User: The target is a peptidyl-prolyl cis-trans isomerase: MTTHTAVATVQTNHGDIVINLFGDHAPKTVKNFVDLAEKGFYDGVIFHRIIQQFMLQGGDPTGTGTGGPGYTFDDEIHPELVFNKPYLLAMANAGKRPDLTGRLAGTNGSQFFITTVQTPHLNGKHTIFGEVADEASRAVVDAIEAVPTGGMDRPVEDVVITGVTITQA

The starting minibinder is: MSAEELRRSIRRFDEKLRELRRRLAEADALFRRAQAAGDPEEARRHLGRAESYAIDIQLVESQREYNRRQARAQ

Predicted complex (target, then binder):
Amino acid sequence: MTTHTAVATVQTNHGDIVINLFGDHAPKTVKNFVDLAEKGFYDGVIFHRIIQQFMLQGGDPTGTGTGGPGYTFDDEIHPELVFNKPYLLAMANAGKRPDLTGRLAGTNGSQFFITTVQTPHLNGKHTIFGEVADEASRAVVDAIEAVPTGGMDRPVEDVVITGVTITQA
Amino acid sequence: MSAEELRRSIRRFDEKLRELRRRLAEADALFRRAQAAGDPEEARRHLGRAESYAIDIQLVESQREYNRRQARAQ
């Protein structure tokens, strides 16, 4: 059982997703997520990309996959956290890419995904920083996974984060 | 997933990757143009677009390759 340091309740128009956050394993990533959540950054943000038998992706404030918080940061890969079960919370990223100065930099920002299957092929590539905490929340994730999608795997009807609340573990 | 289902997913992902790569290439070109023009706001906008397409490519590519390996094992 992985120790968590905080709990996020991600409220959506499909129900609440309670997520345990692993602040000891991914401290910078959890702090970033908590800071963005507490200032309302994710309020009104959608899950813009849903791929059945894979994951739900969200956390882009533009809803297009083209936005972020205006900064990026490096991966926090902890050897104890691997994609060996579904319902893990991880940072979306594109590996290292040239920034505005041309230097290779990590691409973690605000986008995250929640897995719905085991995804061992992602090990070492994405920071795992949480997990869905309970059966009711897993059922909400499953319901979101099942929504109809159109072009670029975007839900036909928006799946909206209406708020994110943080409580200490 | 059956081998047939896996092969269908691979074809679907190949179509998505082709379109995503085209969009990434376009965003990269617009970024370079904005940099050359000395337009930092436009450059930032296209850099953000490129990064987001690259994020989508990485996830789809990883899943596509995993499904390909699973289909071959059958």
């Amino acid at each position: 059982m992985t120790t968590h340091t905080a709990v996020a309740t991600v409220q959506t128009n499909h129900g609440d997703i309670v997520i345990n956050l692993f602040g000891d394993h991914a401290p910078k990533t959890v702090k970033n997520f908590v800071d963005l959540a507490e200032k309302g950054f994710y309020d009104g943000v959608i899950f813009h990309r849903i791929i059945q038998q894979f994951m739900l992706q969200g956390g882009d404030p533009t809803g297009t996959g083209t936005g972020g918080p205006g900064y990026t940061f490096d991966d926090e890969i902890h050897p104890e956290l691997v994609f060996n079960k579904p319902y893990l919370l991880a940072m979306a990223n594109a590996g290292k890419r040239p920034d505005l100065t041309g230097r290779l930099a990590g691409t973690n920002g605000s986008q995250f995904f929640i897995t719905t299957v085991q995804t061992p092929h992602l090990n070492g590539k994405h920071t795992i920083f949480g997990e869905v905490a309970d059966e009711a929340s897993r059922a909400v994730v499953d319901a979101i996974e099942a929504v109809p999608t159109g072009g670029m795997d975007r839900p036909v009807e928006d799946v909206v984060i209406t708020g994110v609340t943080i409580t200490q573990a | 997933m059956s081998a047939e289902e896996l092969r269908r997913s691979i074809r679907r992902f190949d179509e998505k990757l082709r379109e995503l790569r085209r969009r990434l290439a376009e965003a990269d070109a617009l970024f370079r143009r904005a940099q050359a023009a000395g337009d930092p706001e436009e450059a930032r906008r296209h850099l953000g677009r490129a990064e987001s397409y690259a994020i989508d490519i990485q996830l789809v590519e990883s899943q596509r390759e995993y499904n390909r390996r699973q289909a071959r094992a059958q």

Model: Every structure and binding effect discussed here is computed rather than measured.

User: Does I55Q weaken or strengthen binding to the target?

Model: It weakens predicted binding sharply. Binder I55, on helix 2, nestles against target A92, N93, A94 and Q111, whereas the glutamine variant cannot be placed reliably on the target. This spot probably prefers a nonpolar side chain. The starting design remains the template.

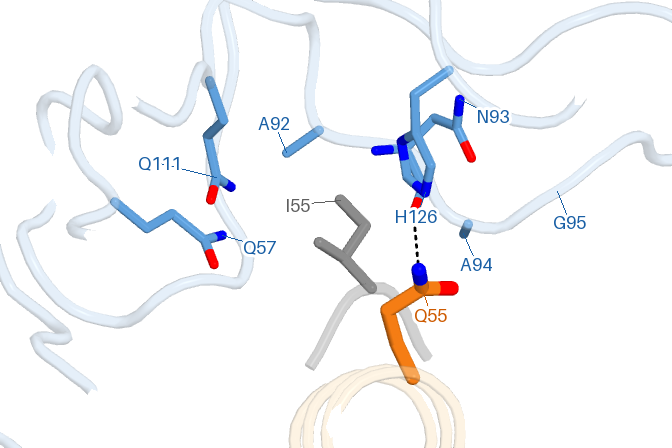
I55Q near target A92, N93, A94 and Q111, with the old side chain gray, the new one orange and target residues blue. The close-ups each come from a single predicted structure, whose polar contacts are dashed; the text follows the consensus of the predictions, so the two can differ.

User: Is I55N/V60W predicted to strengthen or weaken binding?

Model: It is predicted to weaken it greatly, so the template stays. Again no dependable binding arrangement emerges. Losing the isoleucine could be enough to explain that, so the effect of tryptophan at binder position 60, where valine only grazes target R49, is unclear.

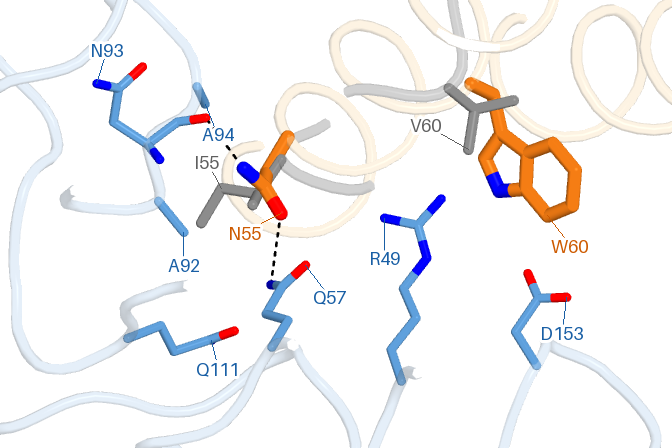
I55N/V60W with target R49, Q57, A92 and A94.

User: Pick the word for binding with G48Q: stronger or weaker?

Model: Stronger, by prediction. Binder G48 has no lasting contact, while glutamine brushes target T66 and G70, and binder M1 now meets target Q53. These contacts are modest, so replacing a flexible glycine may also help by steadying helix 2. G48Q enters the template.

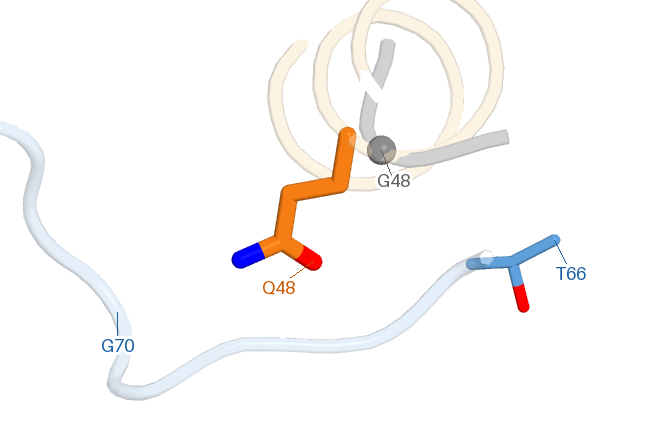
G48Q beside target T66 and G70.

User: Which direction does affinity move with M1A/Q48H/Q58I?

Model: Predicted affinity moves downward, and none of these is kept. Binder Q58 hydrogen-bonds to target N93, G95 and H126, but isoleucine retains only the packing against A94. Binder A1 loses target Q53, and binder H48 makes only glancing contacts. The missing hydrogen bonds are a plausible cause, though this round cannot separate the replacements.

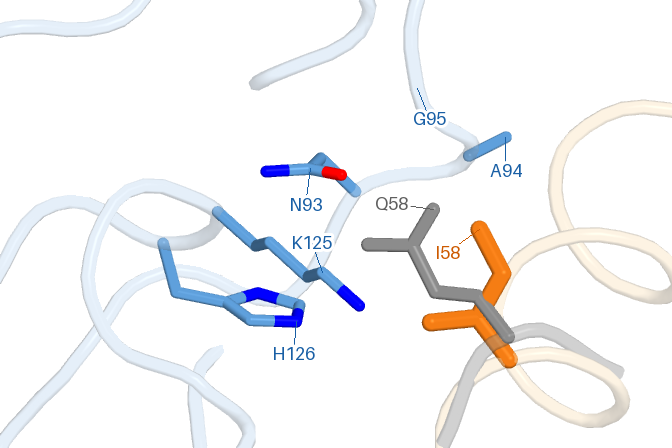
Q58I among target N93, A94, G95 and H126.

User: Does M1H/K16M/L47H weaken or strengthen binding?

Model: It strengthens modelled binding. Binder H47 keeps leucine's contacts with target D99 and L100 and adds a hydrogen bond to the P98 backbone. On helix 1, M16 trades lysine's salt bridge with target D153 for packing against M152 and D153, while binder R12 takes over the bridge. Binder H1 still touches target Q53. The gains apparently outweigh losses elsewhere, including binder D28's salt bridge to target R97. All three replacements join the template.

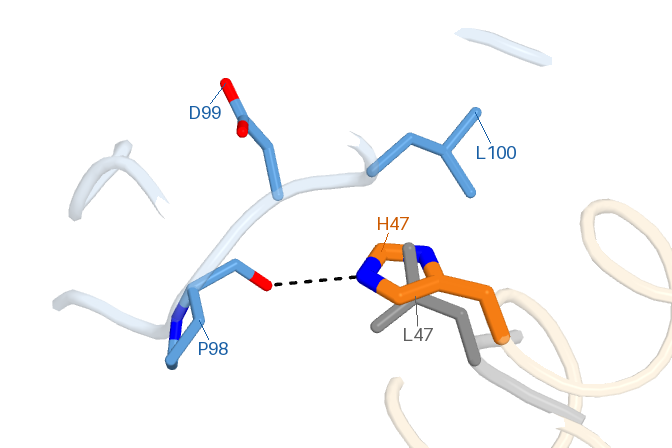
L47H next to target P98, D99 and L100.

User: Is M16Q/L20K/S52P predicted to strengthen or weaken binding?

Model: It is predicted to weaken it, leaving the template unchanged. Binder Q16 gains a hydrogen bond to target D153, but K20 brings a positive charge near target R49. Binder P52 loses serine's hydrogen bond to the target T66 backbone, and binder D56 loses its bond to target Q57. Charge repulsion or a proline straining helix 2 could be responsible.

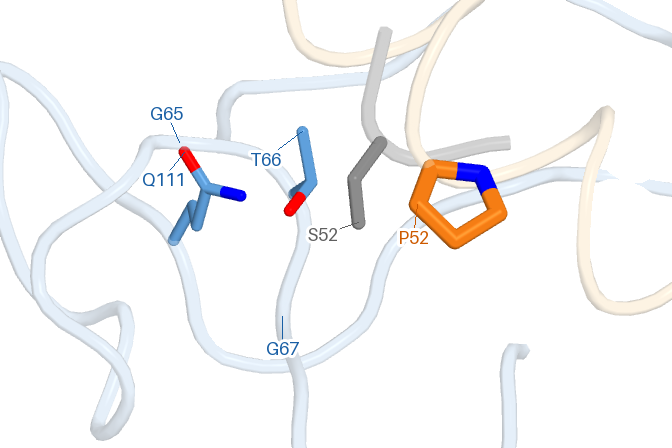
S52P alongside target G65, T66 and G67.

User: Is binding stronger or weaker with Y66F?

Model: Neither; it is predicted to be about equal. Both rings rest against target H121, suggesting that the hydroxyl at this helix 2 position adds little. The template keeps Y66.

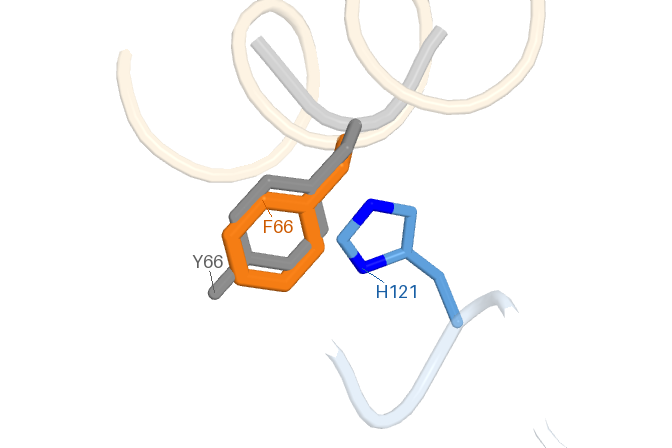
Y66F beside target H121.

User: Which way does affinity go with H47R/L59M/Q63N?

Model: Computed affinity goes steeply downward. Binder R47 loses histidine's hold on target P98, D99 and L100. Binder L59 touches target Q57, F113 and H126, whereas methionine shifts to F54, M55 and F113. The shorter binder N63 keeps target F54 but drops the hydrogen bond to H121. Any of these could contribute, and none is carried forward.

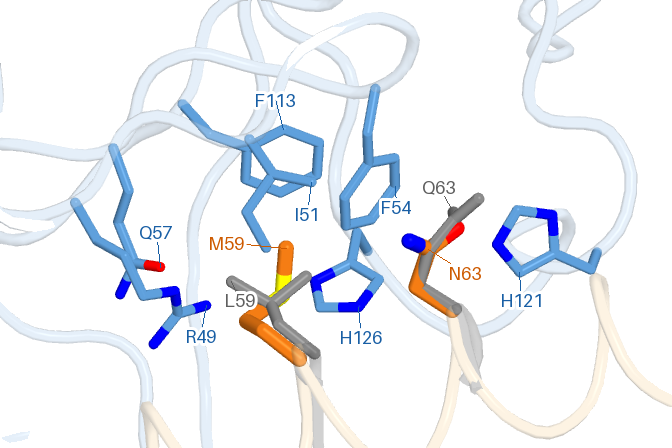
L59M/Q63N with target F54, F113, H121 and H126.

User: Does L59F weaken or strengthen binding?

Model: It greatly weakens predicted binding, so L59 stays. Phenylalanine keeps leucine's partners and adds target F54 and A92, yet binder D56 loses its hydrogen bond to target Q57, and binder E51 its packing against target T107. The ring may be too bulky for this pocket, disturbing how the helix sits.

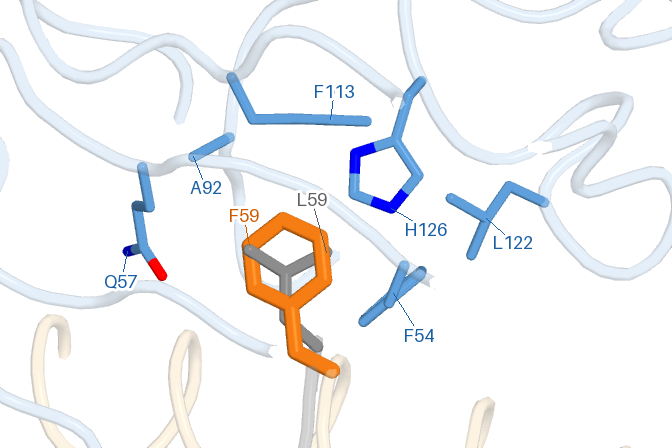
L59F among target F54, Q57, A92, F113 and H126.

User: Is H1M/Q58N predicted to strengthen or weaken binding?

Model: It is predicted to strengthen it, and both replacements enter the template. Binder position 1 touches target Q53 either way. Binder N58 gives up glutamine's hydrogen bond to target H126 but bonds to both the backbone and side chain of N93, still lying against A94. The shorter amide may fit this loop better, although it is not tested alone.

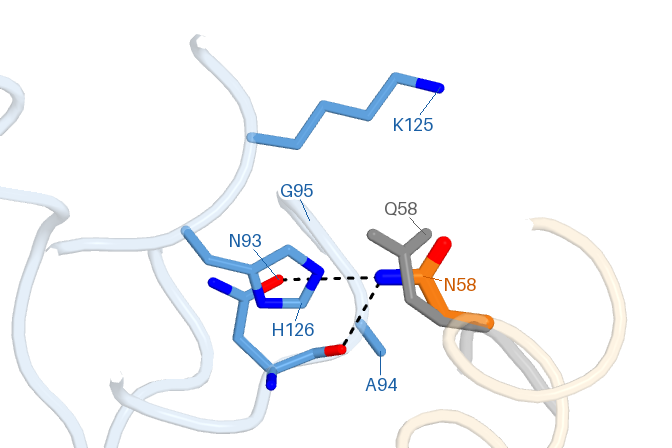
Q58N near target N93, A94 and H126.

User: Stronger or weaker: which describes binding with V60A/Y66M?

Model: Neither; the prediction is about level, and the template stands. Binder position 60 only skims the target as valine or alanine. Binder M66 leans on target H121 as tyrosine does, so that contact seems not to require a ring.

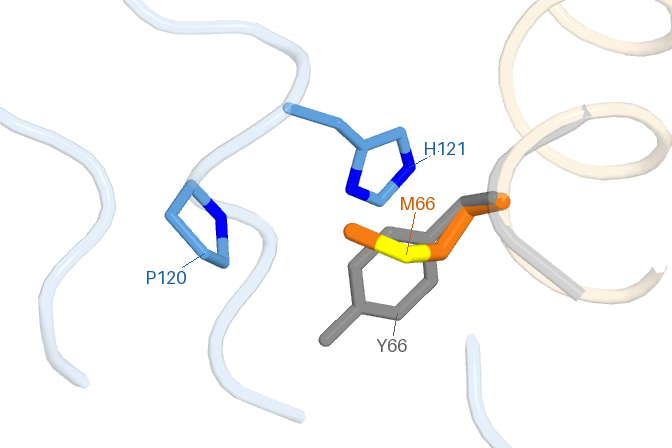
Y66M beside target P120 and H121.

User: Where does affinity move with R33A/E51L/V60D?

Model: Upward, as computed. Binder E51 only brushes its neighbours on the target, while leucine settles against T107. Binder D60 forms a salt bridge with target R49, placing a second acid, alongside binder D56, by that positive charge. Binder position 33 makes no stable contact before or after. The packing and the bridge probably both help, and the template takes all three replacements.

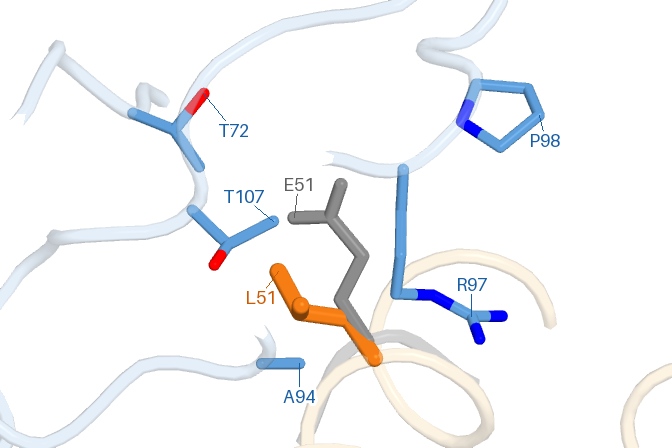
E51L with target T72, A94, R97, P98 and T107.

User: Does R44V/A50L weaken or strengthen binding?

Model: Neither; predicted binding is steady. Binder V44 has a lighter touch on target L100 than arginine does, and position 50 hardly reaches target R97 with either side chain. Both helix 2 positions look peripheral, and the template is unchanged.

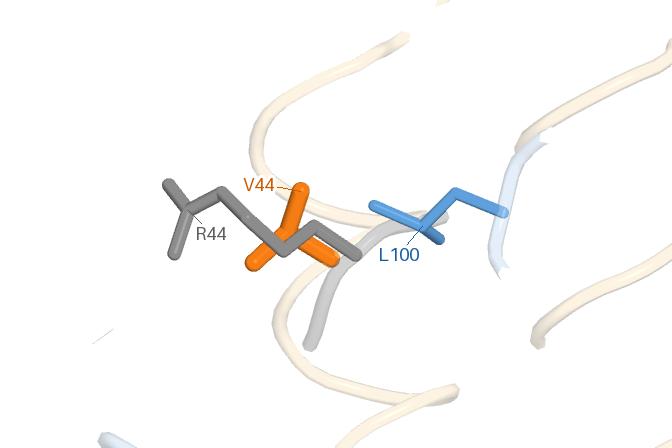
R44V next to target L100.

User: Is R23M/A43V/S52D predicted to strengthen or weaken binding?

Model: Neither; predicted binding stays about the same, and the template is retained. Binder positions 23 and 43 still just graze target M152 and L100, respectively. Binder D52 exchanges serine's hydrogen bonds to the target G65 and T66 backbones for one to Q111, and approaches the like charge of the target's own D60. The new bond may offset those costs.

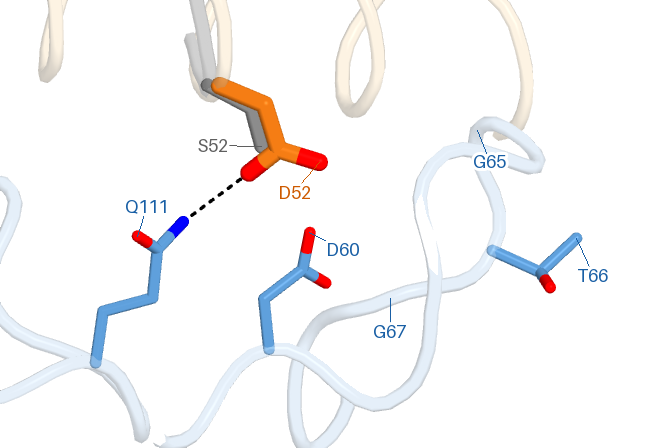
S52D near target D60, G65, T66 and Q111.

User: Is binding stronger or weaker with H47R/L51T/I55D?

Model: Much weaker, by prediction, so none is adopted. Binder R47 again lets go of target P98, D99 and L100, and binder T51 loses the packing against target T107. Binder D55 hydrogen-bonds to the target A94 backbone, but probably pays for putting a charge where even neutral glutamine fares badly. The share due to each replacement is unresolved.

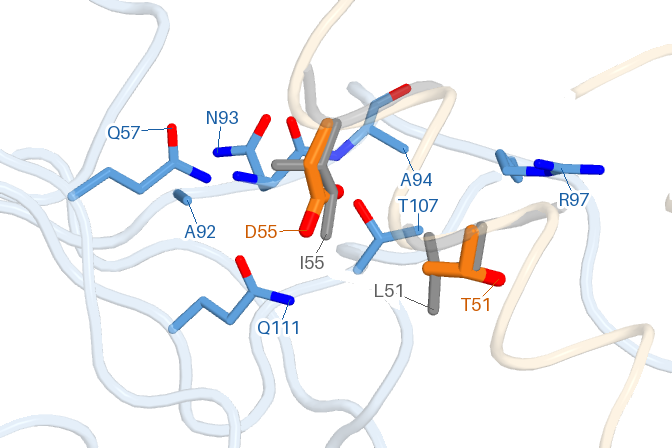
I55D/L51T with target A92, N93, A94, R97 and T107.

User: Which design ranks highest, and what does this target want from a binder?

Model: The best design carries K16M/R33A/L47H/G48Q/E51L/Q58N/V60D and is predicted to bind far better than the start: MSAEELRRSIRRFDEMLRELRRRLAEADALFRAAQAAGDPEEARRHHQRALSYAIDINLDESQREYNRRQARAQ

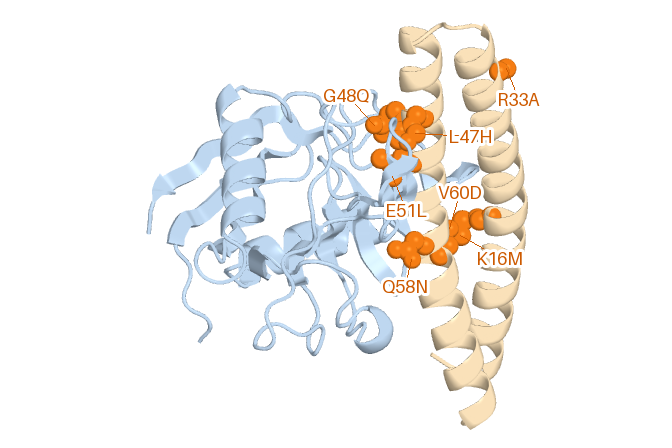
The whole final complex, with the target pale blue, the binder pale orange and side chains that differ from the start as orange spheres.

The predictions favor an interface carried by helix 2, with aliphatic side chains at its centre: I55 against target A92, N93 and A94, and L59 against target F54, F113 and H126. These have the clearest support, since single replacements at either cause large predicted losses.

Around them, the favored designs place a short amide at binder 58 for target N93, acids at binder 56 and 60 for target R49, and glutamine at binder 63 for target H121. They also put histidine at binder 47 by target P98, leucine at binder 51 on target T107, and methionine at binder 16 by target D153. These preferences rest on modelled contacts and grouped replacements, so they are less certain. Glutamine outranks glycine at binder 48, while position 66 accepts tyrosine, phenylalanine or methionine.

The predictions argue against polar or charged side chains at binder 55 and phenylalanine at 59. More tentatively, they disfavor arginine at 47, proline at 52, isoleucine at 58, methionine at 59 and a positive charge near target R49.